Changing a minibinder against an Lrp/AsnC family regulator

The binder covers a surface made of an exposed strand and the helices and loops beside it, where nonpolar side chains mix with polar and charged ones. This surface belongs to an Lrp/AsnC family transcriptional regulator from Rhodobacterales, and the sequence shown may be one domain of it.

Target sequence: MLDDLDRRILRHLQSDPDQPVARVAKAAGVPVATCYKRLDRMQAMGALRGTRAVIDWRALGYAVQVSLRISLDKTDPRAFDEFIVAARAVPEVTEIQTFLGRVDVRLEVIARTMPHYQEIYRDRILSLPHIADIEALMHVAAIKDSESLPL

Starting binder, 91 residues: SEEEEREEVYVRLEGVKITLLDAERVRTDPEAFRAYVRLVLRVRDGDGLTDEELEREIEAERDEWFKIFQYVYLFLLDHYLWRKRKRRRRR

Predicted structure:
């Protein structure tokens, strides 16, 4: 069970996961040893699953990012499972998120160039099973960067 | 109609909704092209650019924006053709 102190620790950790635990402890108003103990407990119980590096895809040579909002044809009760298995096999799909409601799945797709994205879309995305509809939200890095380095 | 079908296929480029019909206009009408680039930059960058700064950026990056819209058109055309083939498969 998470208490008020646990929530304070998580708020500070979430805002800057790379900060030293000593700084998290100071911000939460507790001794460092207490903060470590609480974090260990939260990890052991599964409440804190970990942290994740956020990588600027542009630094890796990727200029196109597309969020695909996909509705599935669920007349086959295995549609979700079959779609997810197939989507996980696409290397350029970096995230898969499932929903309840009108949008069933969101995929995050990265590509080096617009022609590369076109190939991925035609050959890999459109071949995924059980797609009823797709909405694409596209971001193109090659032109946006008056602020590519937020310093 | 075919026009209605072209309006059903779209992408959101930097938040701006672009249908296949829009992309076709952008390819042939310089005023439409400039209007859509302007809109994309306003949505992406907000009110941070004056009108003069915006027009300079459009001219400075005109060829790159044109290429982006060419590929947006090709993406939308592929999507449109996929939908038509899917709708016609009854055999």
């Amino acid at each position: 069970m998470l208490d008020d102190l646990d929530r304070r620790i998580l708020r500070h950790l979430q805002s800057d996961p790379d900060q030293p635990v000593a700084r998290v402890a100071k911000a939460a108003g507790v001794p460092v040893a207490t903060c470590y103990k609480r974090l260990d407990r939260m990890q052991a119980m599964g409440a804190l699953r970990g942290t994740r590096a956020v990588i600027d895809w542009r630094a890796l040579g990727y200029a196109v990012q597309v969020s695909l909002r996909i509705s599935l044809d669920k007349t086959d009760p295995r549609a979700f499972d079959e779609f997810i298995v197939a989507a996980r096999a696409v290397p350029e799909v970096t995230e898969i998120q499932t929903f309840l409601g009108r949008v069933d799945v969101r995929l995050e797709v990265i590509a080096r160039t617009m022609p590369h994205y076109q190939e991925i879309y035609r050959d890999r995305i459109l071949s995924l099973p059980h797609i009823a509809d797709i909405e694409a939200l596209m971001h193109v890095a090659a032109i946006k960067d008056s602020e590519s380095l937020p310093l | 109609s075919e026009e209605e079908e072209r309006e059903e296929v779209y992408v959101r480029l930097e938040g701006v909704k672009i249908t296949l019909l829009d992309a076709e206009r952008v390819r042939t009408d310089p005023e439409a092209f400039r209007a859509y680039v302007r809109l994309v930059l306003r949505v992406r960058d907000g009110d941070g650019l004056t009108d003069e700064e915006l027009e300079r950026e459009i001219e400075a990056e005109r060829d790159e924006w044109f290429k982006i819209f060419q590929y947006v058109y090709l993406f939308l055309l592929d999507h449109y053709l996929w939908r038509k083939r899917k709708r016609r498969r009854r055999r």

The binder's first strand pairs with the target's backbone at Ala136 and Met138, while its fourth helix runs from the target's Ile143 past Tyr117 and Tyr121 to Ile131. Every change below is made in the binder, and all residues numbered above 100 belong to the target. The structures are computer models, and the binding effects are predicted from them rather than measured.

1. What happens on changing glutamate 61 to serine, tyrosine 71 to leucine and tryptophan 82 to tyrosine? The modelled interface deteriorates sharply. In the starting design, Glu61 touches the target's Ile143, Tyr71 covers Met114 and Pro115, and Trp82 lies against Leu126 and Ile131 while hydrogen-bonding to the Leu126 backbone. Three smaller side chains may cover too little, though the mutant cannot be placed reliably. The starting binder remains the working design.

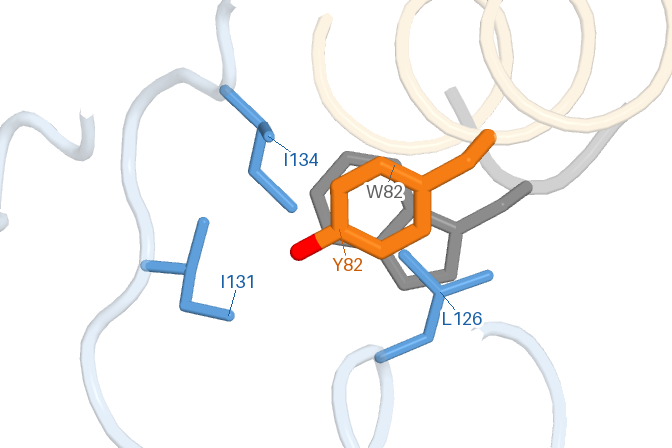
Tryptophan 82 to tyrosine, with the old side chain in gray, the new in orange and the target's Leu126, Ile131 and Ile134 in blue. Throughout, dashed lines are the polar contacts of just the one model drawn; the text counts only contacts that most of the models share.

2. How does the design fare with arginine 12 to tyrosine and histidine 79 to glutamine? Predicted binding is about level, and neither change is kept. Tyr12 gives up the salt bridge to the target's Glu135 but rests against it and Leu137, preserving the strand pairing. Gln79 trades histidine's Tyr121 hydrogen bond and ring packing for a hydrogen bond to the Ile134 backbone. These exchanges may roughly cancel.

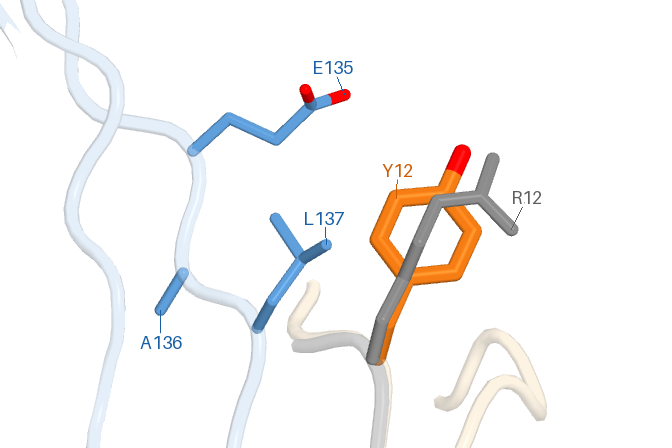
Arginine 12 to tyrosine, beside the target's Glu135, Ala136 and Leu137.

3. What follows from arginine 44 to aspartate, tyrosine 71 to valine and phenylalanine 75 to tyrosine? The result is a predicted loss. In the working design, Arg44 meets the target's Lys144, Tyr71 covers Met114 and Pro115, and Phe75 sits among Tyr117, Tyr121 and Ala136. Valine may fall short, or the added hydroxyl may be costly to bury, but the new contacts are uncertain.

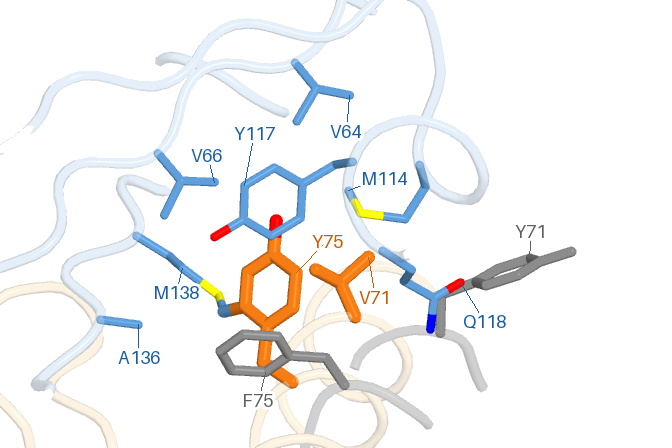
Phenylalanine 75 to tyrosine and tyrosine 71 to valine, near the target's Met114, Tyr117, Gln118, Ala136 and Met138.

4. What about arginine 12 to alanine, glutamate 64 to glutamine and leucine 74 to phenylalanine? The modelled interface deteriorates, with no dependable bound arrangement. Alanine cannot reproduce arginine's salt bridge to the target's Glu135 and offers Leu137 less surface. The other changes alter side chains that lean on Ile143 and Gln118, so the cause cannot be singled out.

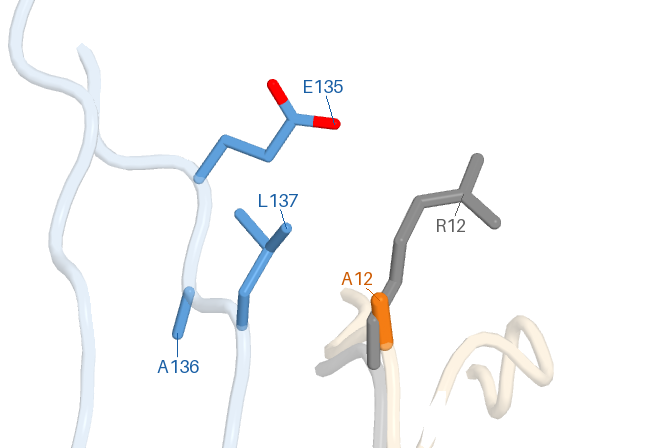
Arginine 12 to alanine, with the target's Glu135, Ala136 and Leu137.

5. How do arginine 12 to leucine, glutamate 14 to alanine and glutamate 64 to tyrosine work together? They bring a predicted loss, and the binder's position is unresolved. Glu14 normally pairs with the target's Met138 backbone and hydrogen-bonds to His139 and the Val140 backbone. Removing its polar side chain may loosen that end of the strand, although the changes facing Leu137 and Ile143 could also contribute.

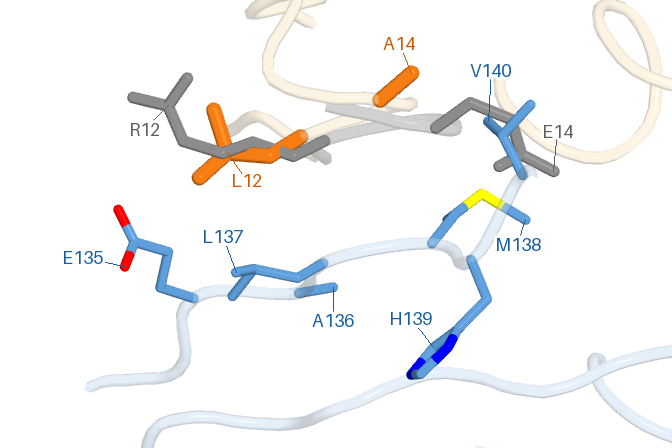
Arginine 12 to leucine and glutamate 14 to alanine, along the target's strand from Glu135 to Val140.

6. What is the effect of arginine 12 to valine with glutamate 57 to valine? The modelled interface improves, and this mutant becomes the working design. Val12 loses the salt bridge but keeps the backbone bonds to the target's Ala136 and Met138 and the contact with Leu137. Glu57 only grazes Ile143, and Val57 has no consistent partner, so contacts do not explain the gain. Valine's preference for strands may help at position 12, but neither change is tested alone.

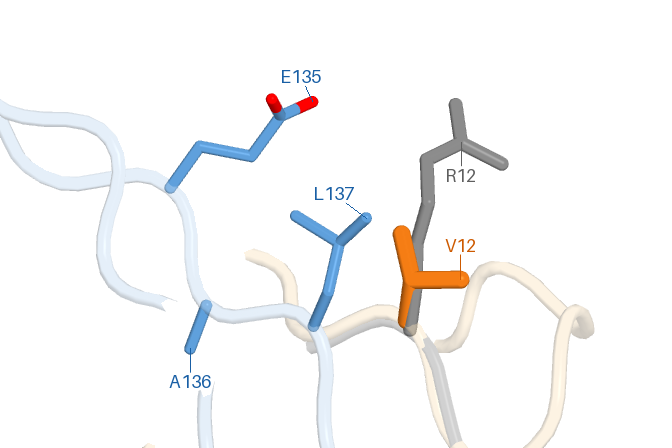
Arginine 12 to valine, opposite the target's Glu135, Ala136 and Leu137.

7. Where do glutamate 61 to aspartate, valine 72 to isoleucine and leucine 74 to arginine lead? They give a large predicted loss, without a trustworthy model of the complex. Beforehand, Glu61 just brushes the target's Ile143, Val72 skims Met114 and Met138, and Leu74 rests on Gln118. Such modest contacts explain little, though aspartate's poor fit in helices could matter.

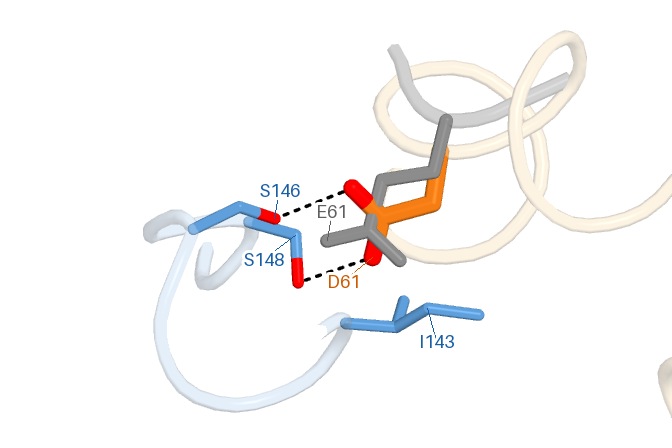
Glutamate 61 to aspartate, near the target's Ile143, Ser146 and Ser148.

8. What comes of glutamate 64 to leucine and histidine 79 to glutamate? The modelled interface deteriorates greatly, leaving the new contacts unknown. Glu64 ordinarily touches the target's Ile143, and His79 fits against Tyr121 and Ile134. Since mutant 2 tolerates neutral glutamine at position 79, a negative charge in that nonpolar setting is a plausible cause, though not an isolated one.

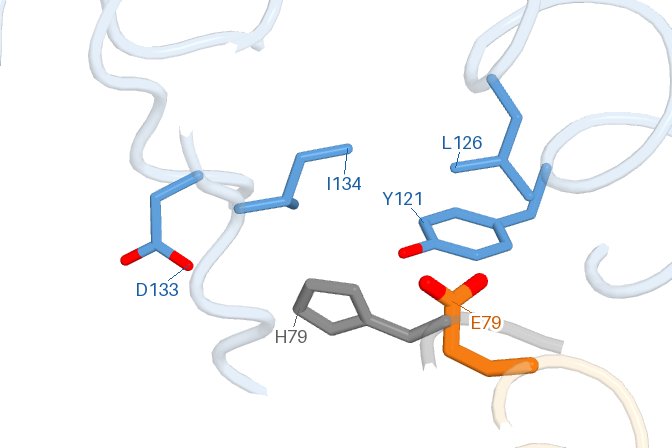
Histidine 79 to glutamate, among the target's Tyr121, Leu126, Asp133 and Ile134.

9. How does the interface respond to leucine 13 to phenylalanine, glutamate 64 to isoleucine and phenylalanine 75 to arginine? A large predicted loss follows, and no convincing placement emerges. Leu13 and Glu64 contact the target's Met138 and Ile143 in the working design, while Phe75 nestles among Met114, Tyr117, Gln118 and Met138. Arginine would put a charge into this mostly nonpolar patch, which is probably costly.

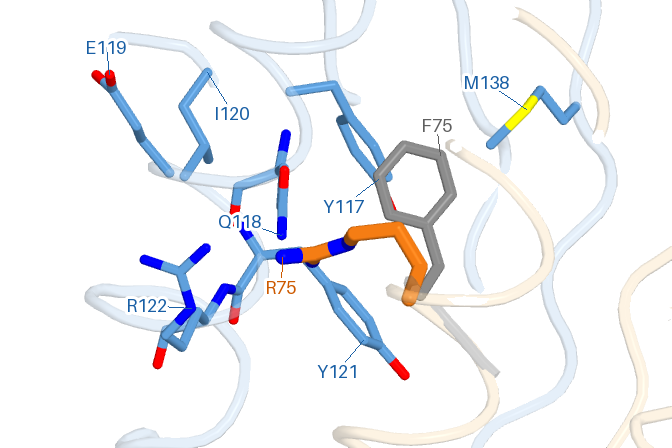
Phenylalanine 75 to arginine, overlaid on the working design's pose near the target's Tyr117, Gln118, Tyr121 and Met138.

10. What happens with valine 11 to isoleucine, valine 12 to threonine and glutamate 14 to arginine? The predicted loss is large. The original residues all line the target's strand, with Val11 on Ala136, Val12 on Leu137 and Glu14 bonded to His139 and Val140. Arginine reverses glutamate's charge and replaces hydrogen-bond acceptors with donors, which may break that network, but the mutant's geometry is too uncertain to tell.

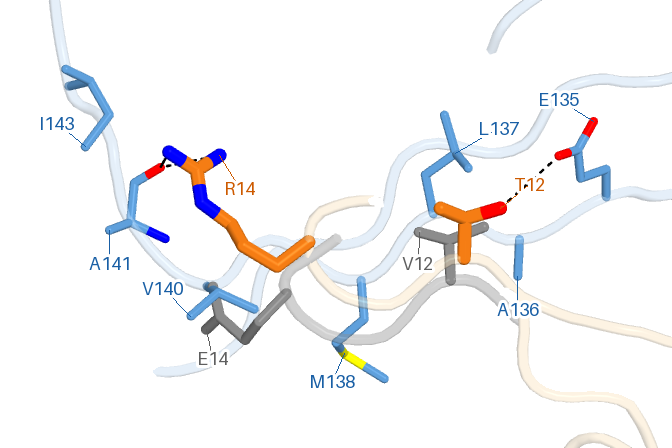
Glutamate 14 to arginine and valine 12 to threonine, beside the target's Ala136, Leu137, Met138 and Val140.

11. What do valine 12 to leucine, phenylalanine 75 to glutamate and aspartate 78 to phenylalanine do? The modelled interface deteriorates. Leu12 keeps valine's contacts, and Glu75 hydrogen-bonds to the target's Tyr117 but brings a charge close to Tyr121 and Met138. Phe78 touches Arg122 without aspartate's salt bridge. Packing also lapses between Leu13 and Met138, Glu14 and His139, and Tyr71 and Gln118, suggesting a wider loosening.

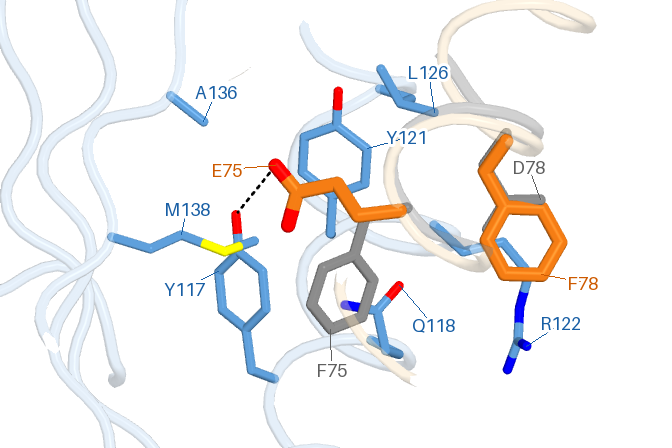
Phenylalanine 75 to glutamate and aspartate 78 to phenylalanine, with the target's Tyr117, Tyr121, Arg122 and Met138.

12. What results from alanine 35 to arginine and aspartate 45 to alanine? The modelled interface is essentially unchanged, and the working design stays as it is. Both positions lie in the binder's third helix and make no lasting contact with the target before or after, which probably explains the indifference.

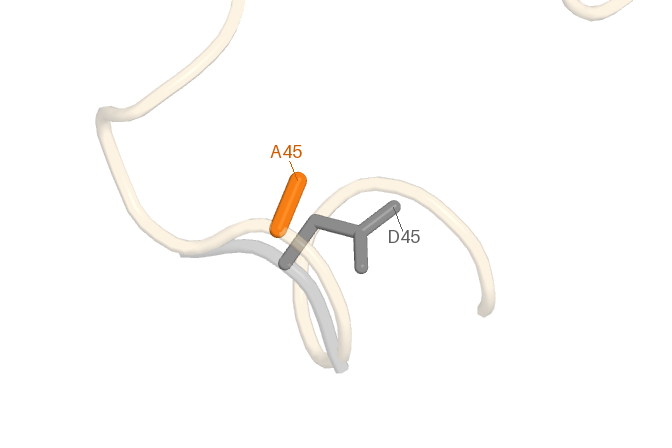
Aspartate 45 to alanine, with no target residue near enough to show.

13. How do glutamate 64 to aspartate, tyrosine 71 to glutamate and aspartate 78 to leucine fare? Together they produce a predicted loss. The shorter Asp64 leaves the target's Ile143, as do Trp65 and Ile68. Glu71 keeps Met114 and Pro115 but loses Gln118, and Phe75 exchanges Met114 for Ala136. Leu78 replaces the salt bridge with packing against Tyr121, Arg122 and Leu126, apparently too little to compensate.

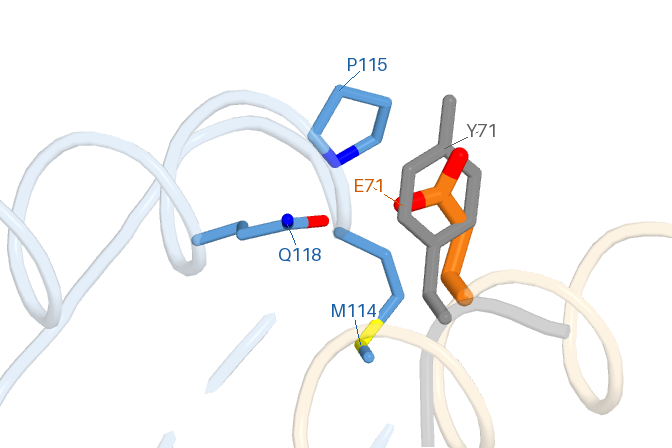
Tyrosine 71 to glutamate, next to the target's Met114, Pro115 and Gln118.

14. What about tyrosine 10 to arginine, glutamate 14 to arginine and glutamate 64 to aspartate? The modelled interface deteriorates severely, and the binder finds no well-defined position. Tyr10 normally lies against the target's Glu135 and hydrogen-bonds to it, Glu14 holds His139 and Val140, and Glu64 meets Ile143. Altering both ends of the paired strand may unseat it.

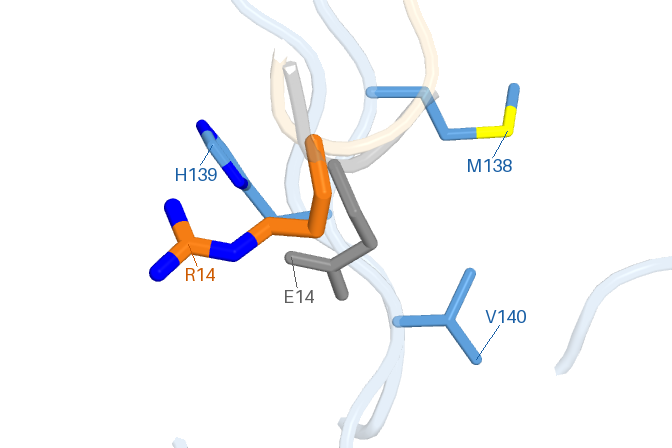
Glutamate 14 to arginine, overlaid on the working design's pose beside the target's Met138, His139 and Val140.

15. What follows from arginine 44 to leucine, aspartate 45 to alanine and phenylalanine 75 to isoleucine? There is a large predicted gain, and all three changes enter the working design. Arg44 has no stable partner by this stage, whereas Leu44 reaches the target's Ile143, although Ile68 lets go of it. Ile75 keeps Tyr117 and Gln118 and trades Met114 and Met138 for Tyr121. Better nonpolar fit at either site is a reasonable inference, since Ala45 makes no contact and also appears in the neutral mutant 12.

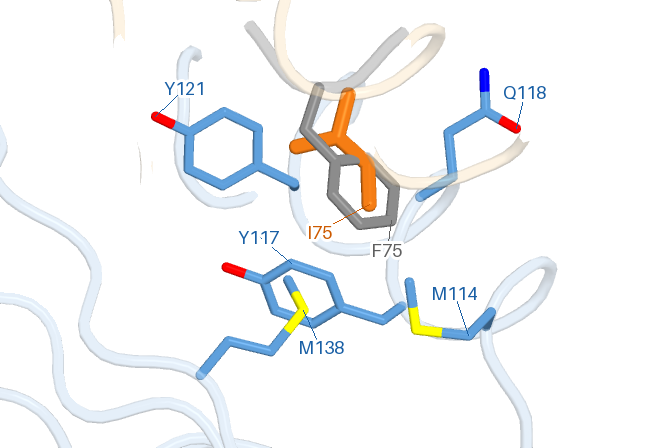
Phenylalanine 75 to isoleucine, among the target's Met114, Tyr117, Gln118, Tyr121 and Met138.

16. Where do leucine 44 to methionine, tryptophan 65 to lysine and aspartate 78 to tyrosine take the design? They cause a large predicted loss. Leu44 and Trp65 both cover the target's Ile143, while Asp78 hydrogen-bonds to Gln118 and touches Arg122. Lysine may spoil the nonpolar cover and tyrosine may crowd the polar site, though no reliable structure confirms either idea.

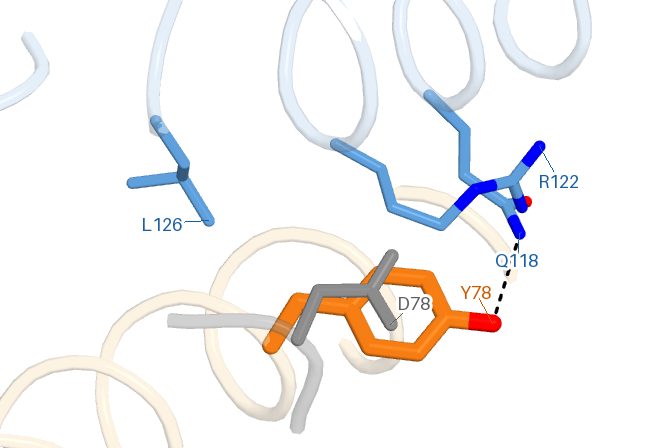
Aspartate 78 to tyrosine, near the target's Gln118, Arg122 and Leu126.

17. What is the effect of valine 11 to leucine, aspartate 47 to arginine and leucine 49 to valine? The modelled interface improves, making this the working design. Leu11 retains the contact with the target's Ala136. Loop positions 47 and 49, previously unengaged, now lie against Pro150, and Arg47 hydrogen-bonds to its backbone. Glu53 also reaches Pro150, Leu44 adds Leu149 and Leu13 adds Ile143. The gain probably reflects this wider hold, which takes in the target's tail.

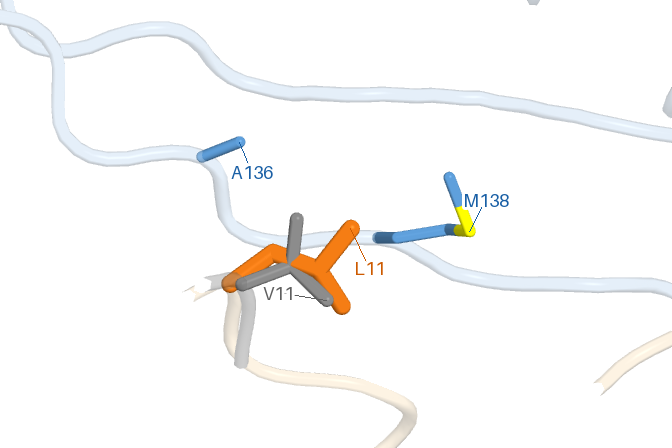
Valine 11 to leucine, beside the target's Ala136 and Met138.

18. What comes of arginine 47 to tyrosine and tyrosine 71 to methionine? The modelled interface deteriorates sharply. Met71 preserves the contacts with the target's Met114, Pro115 and Gln118, but Tyr47 loses Pro150. The binder shifts, Leu13 and Leu44 leave Ile143, and Glu14 loses its hydrogen bond to His139. Release of the loop seems the likelier cause, although the changes are not separated.

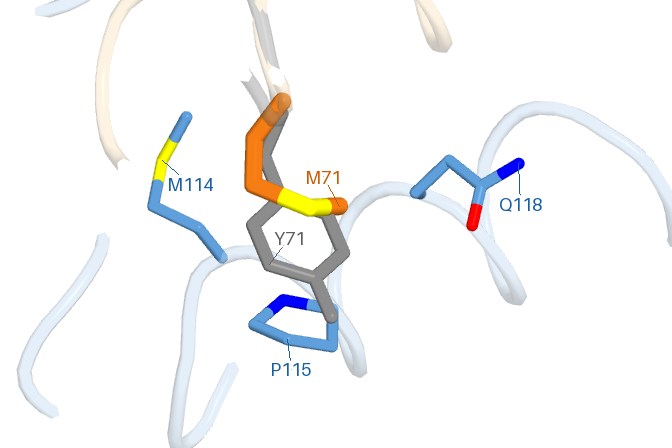
Tyrosine 71 to methionine, against the target's Met114, Pro115 and Gln118.

The best design overall is mutant 17, which also carries the changes from mutants 6 and 15. Its interface is confidently modelled and represents a large predicted gain over the start.

Final sequence: SEEEEREEVYLVLEGVKITLLDAERVRTDPEAFRAYVRLVLRVLAGRGVTDEELERVIEAERDEWFKIFQYVYLILLDHYLWRKRKRRRRR

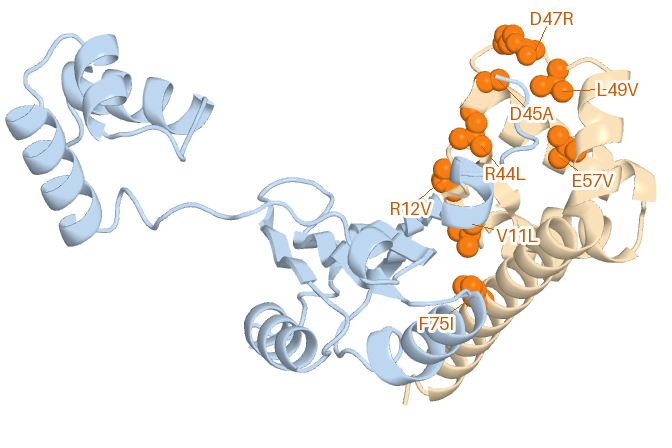
The whole final complex, with the target in pale blue, the binder in pale orange and side chains that differ from the start as orange spheres.

For this target, the predictions favor a binder strand paired with Ala136 and Met138, with nonpolar Leu11, Val12 and Leu13 between hydrogen-bonding Tyr10 and Glu14. A salt bridge from position 12 appears dispensable. Along the binder's fourth helix, they favor Tyr71 over the target's Met114 and Pro115, nonpolar Ile75 against Tyr117 and Tyr121, small polar Asp78 by Gln118 and Arg122, His79 at Tyr121, and Trp82 over Leu126 and Ile131. They also favor nonpolar cover for the target's Ile143 from Leu13, Leu44, Trp65 and Ile68, and a loop that holds Pro150 through Arg47 and Val49.

Because the changes come in groups, the warnings about single positions remain inferences. The predictions argue against charged replacements at binder positions 65, 71, 75 and 79, bulky nonpolar or aromatic groups at 78, and removing the hydrogen-bonding side chains of Glu14 and Arg47.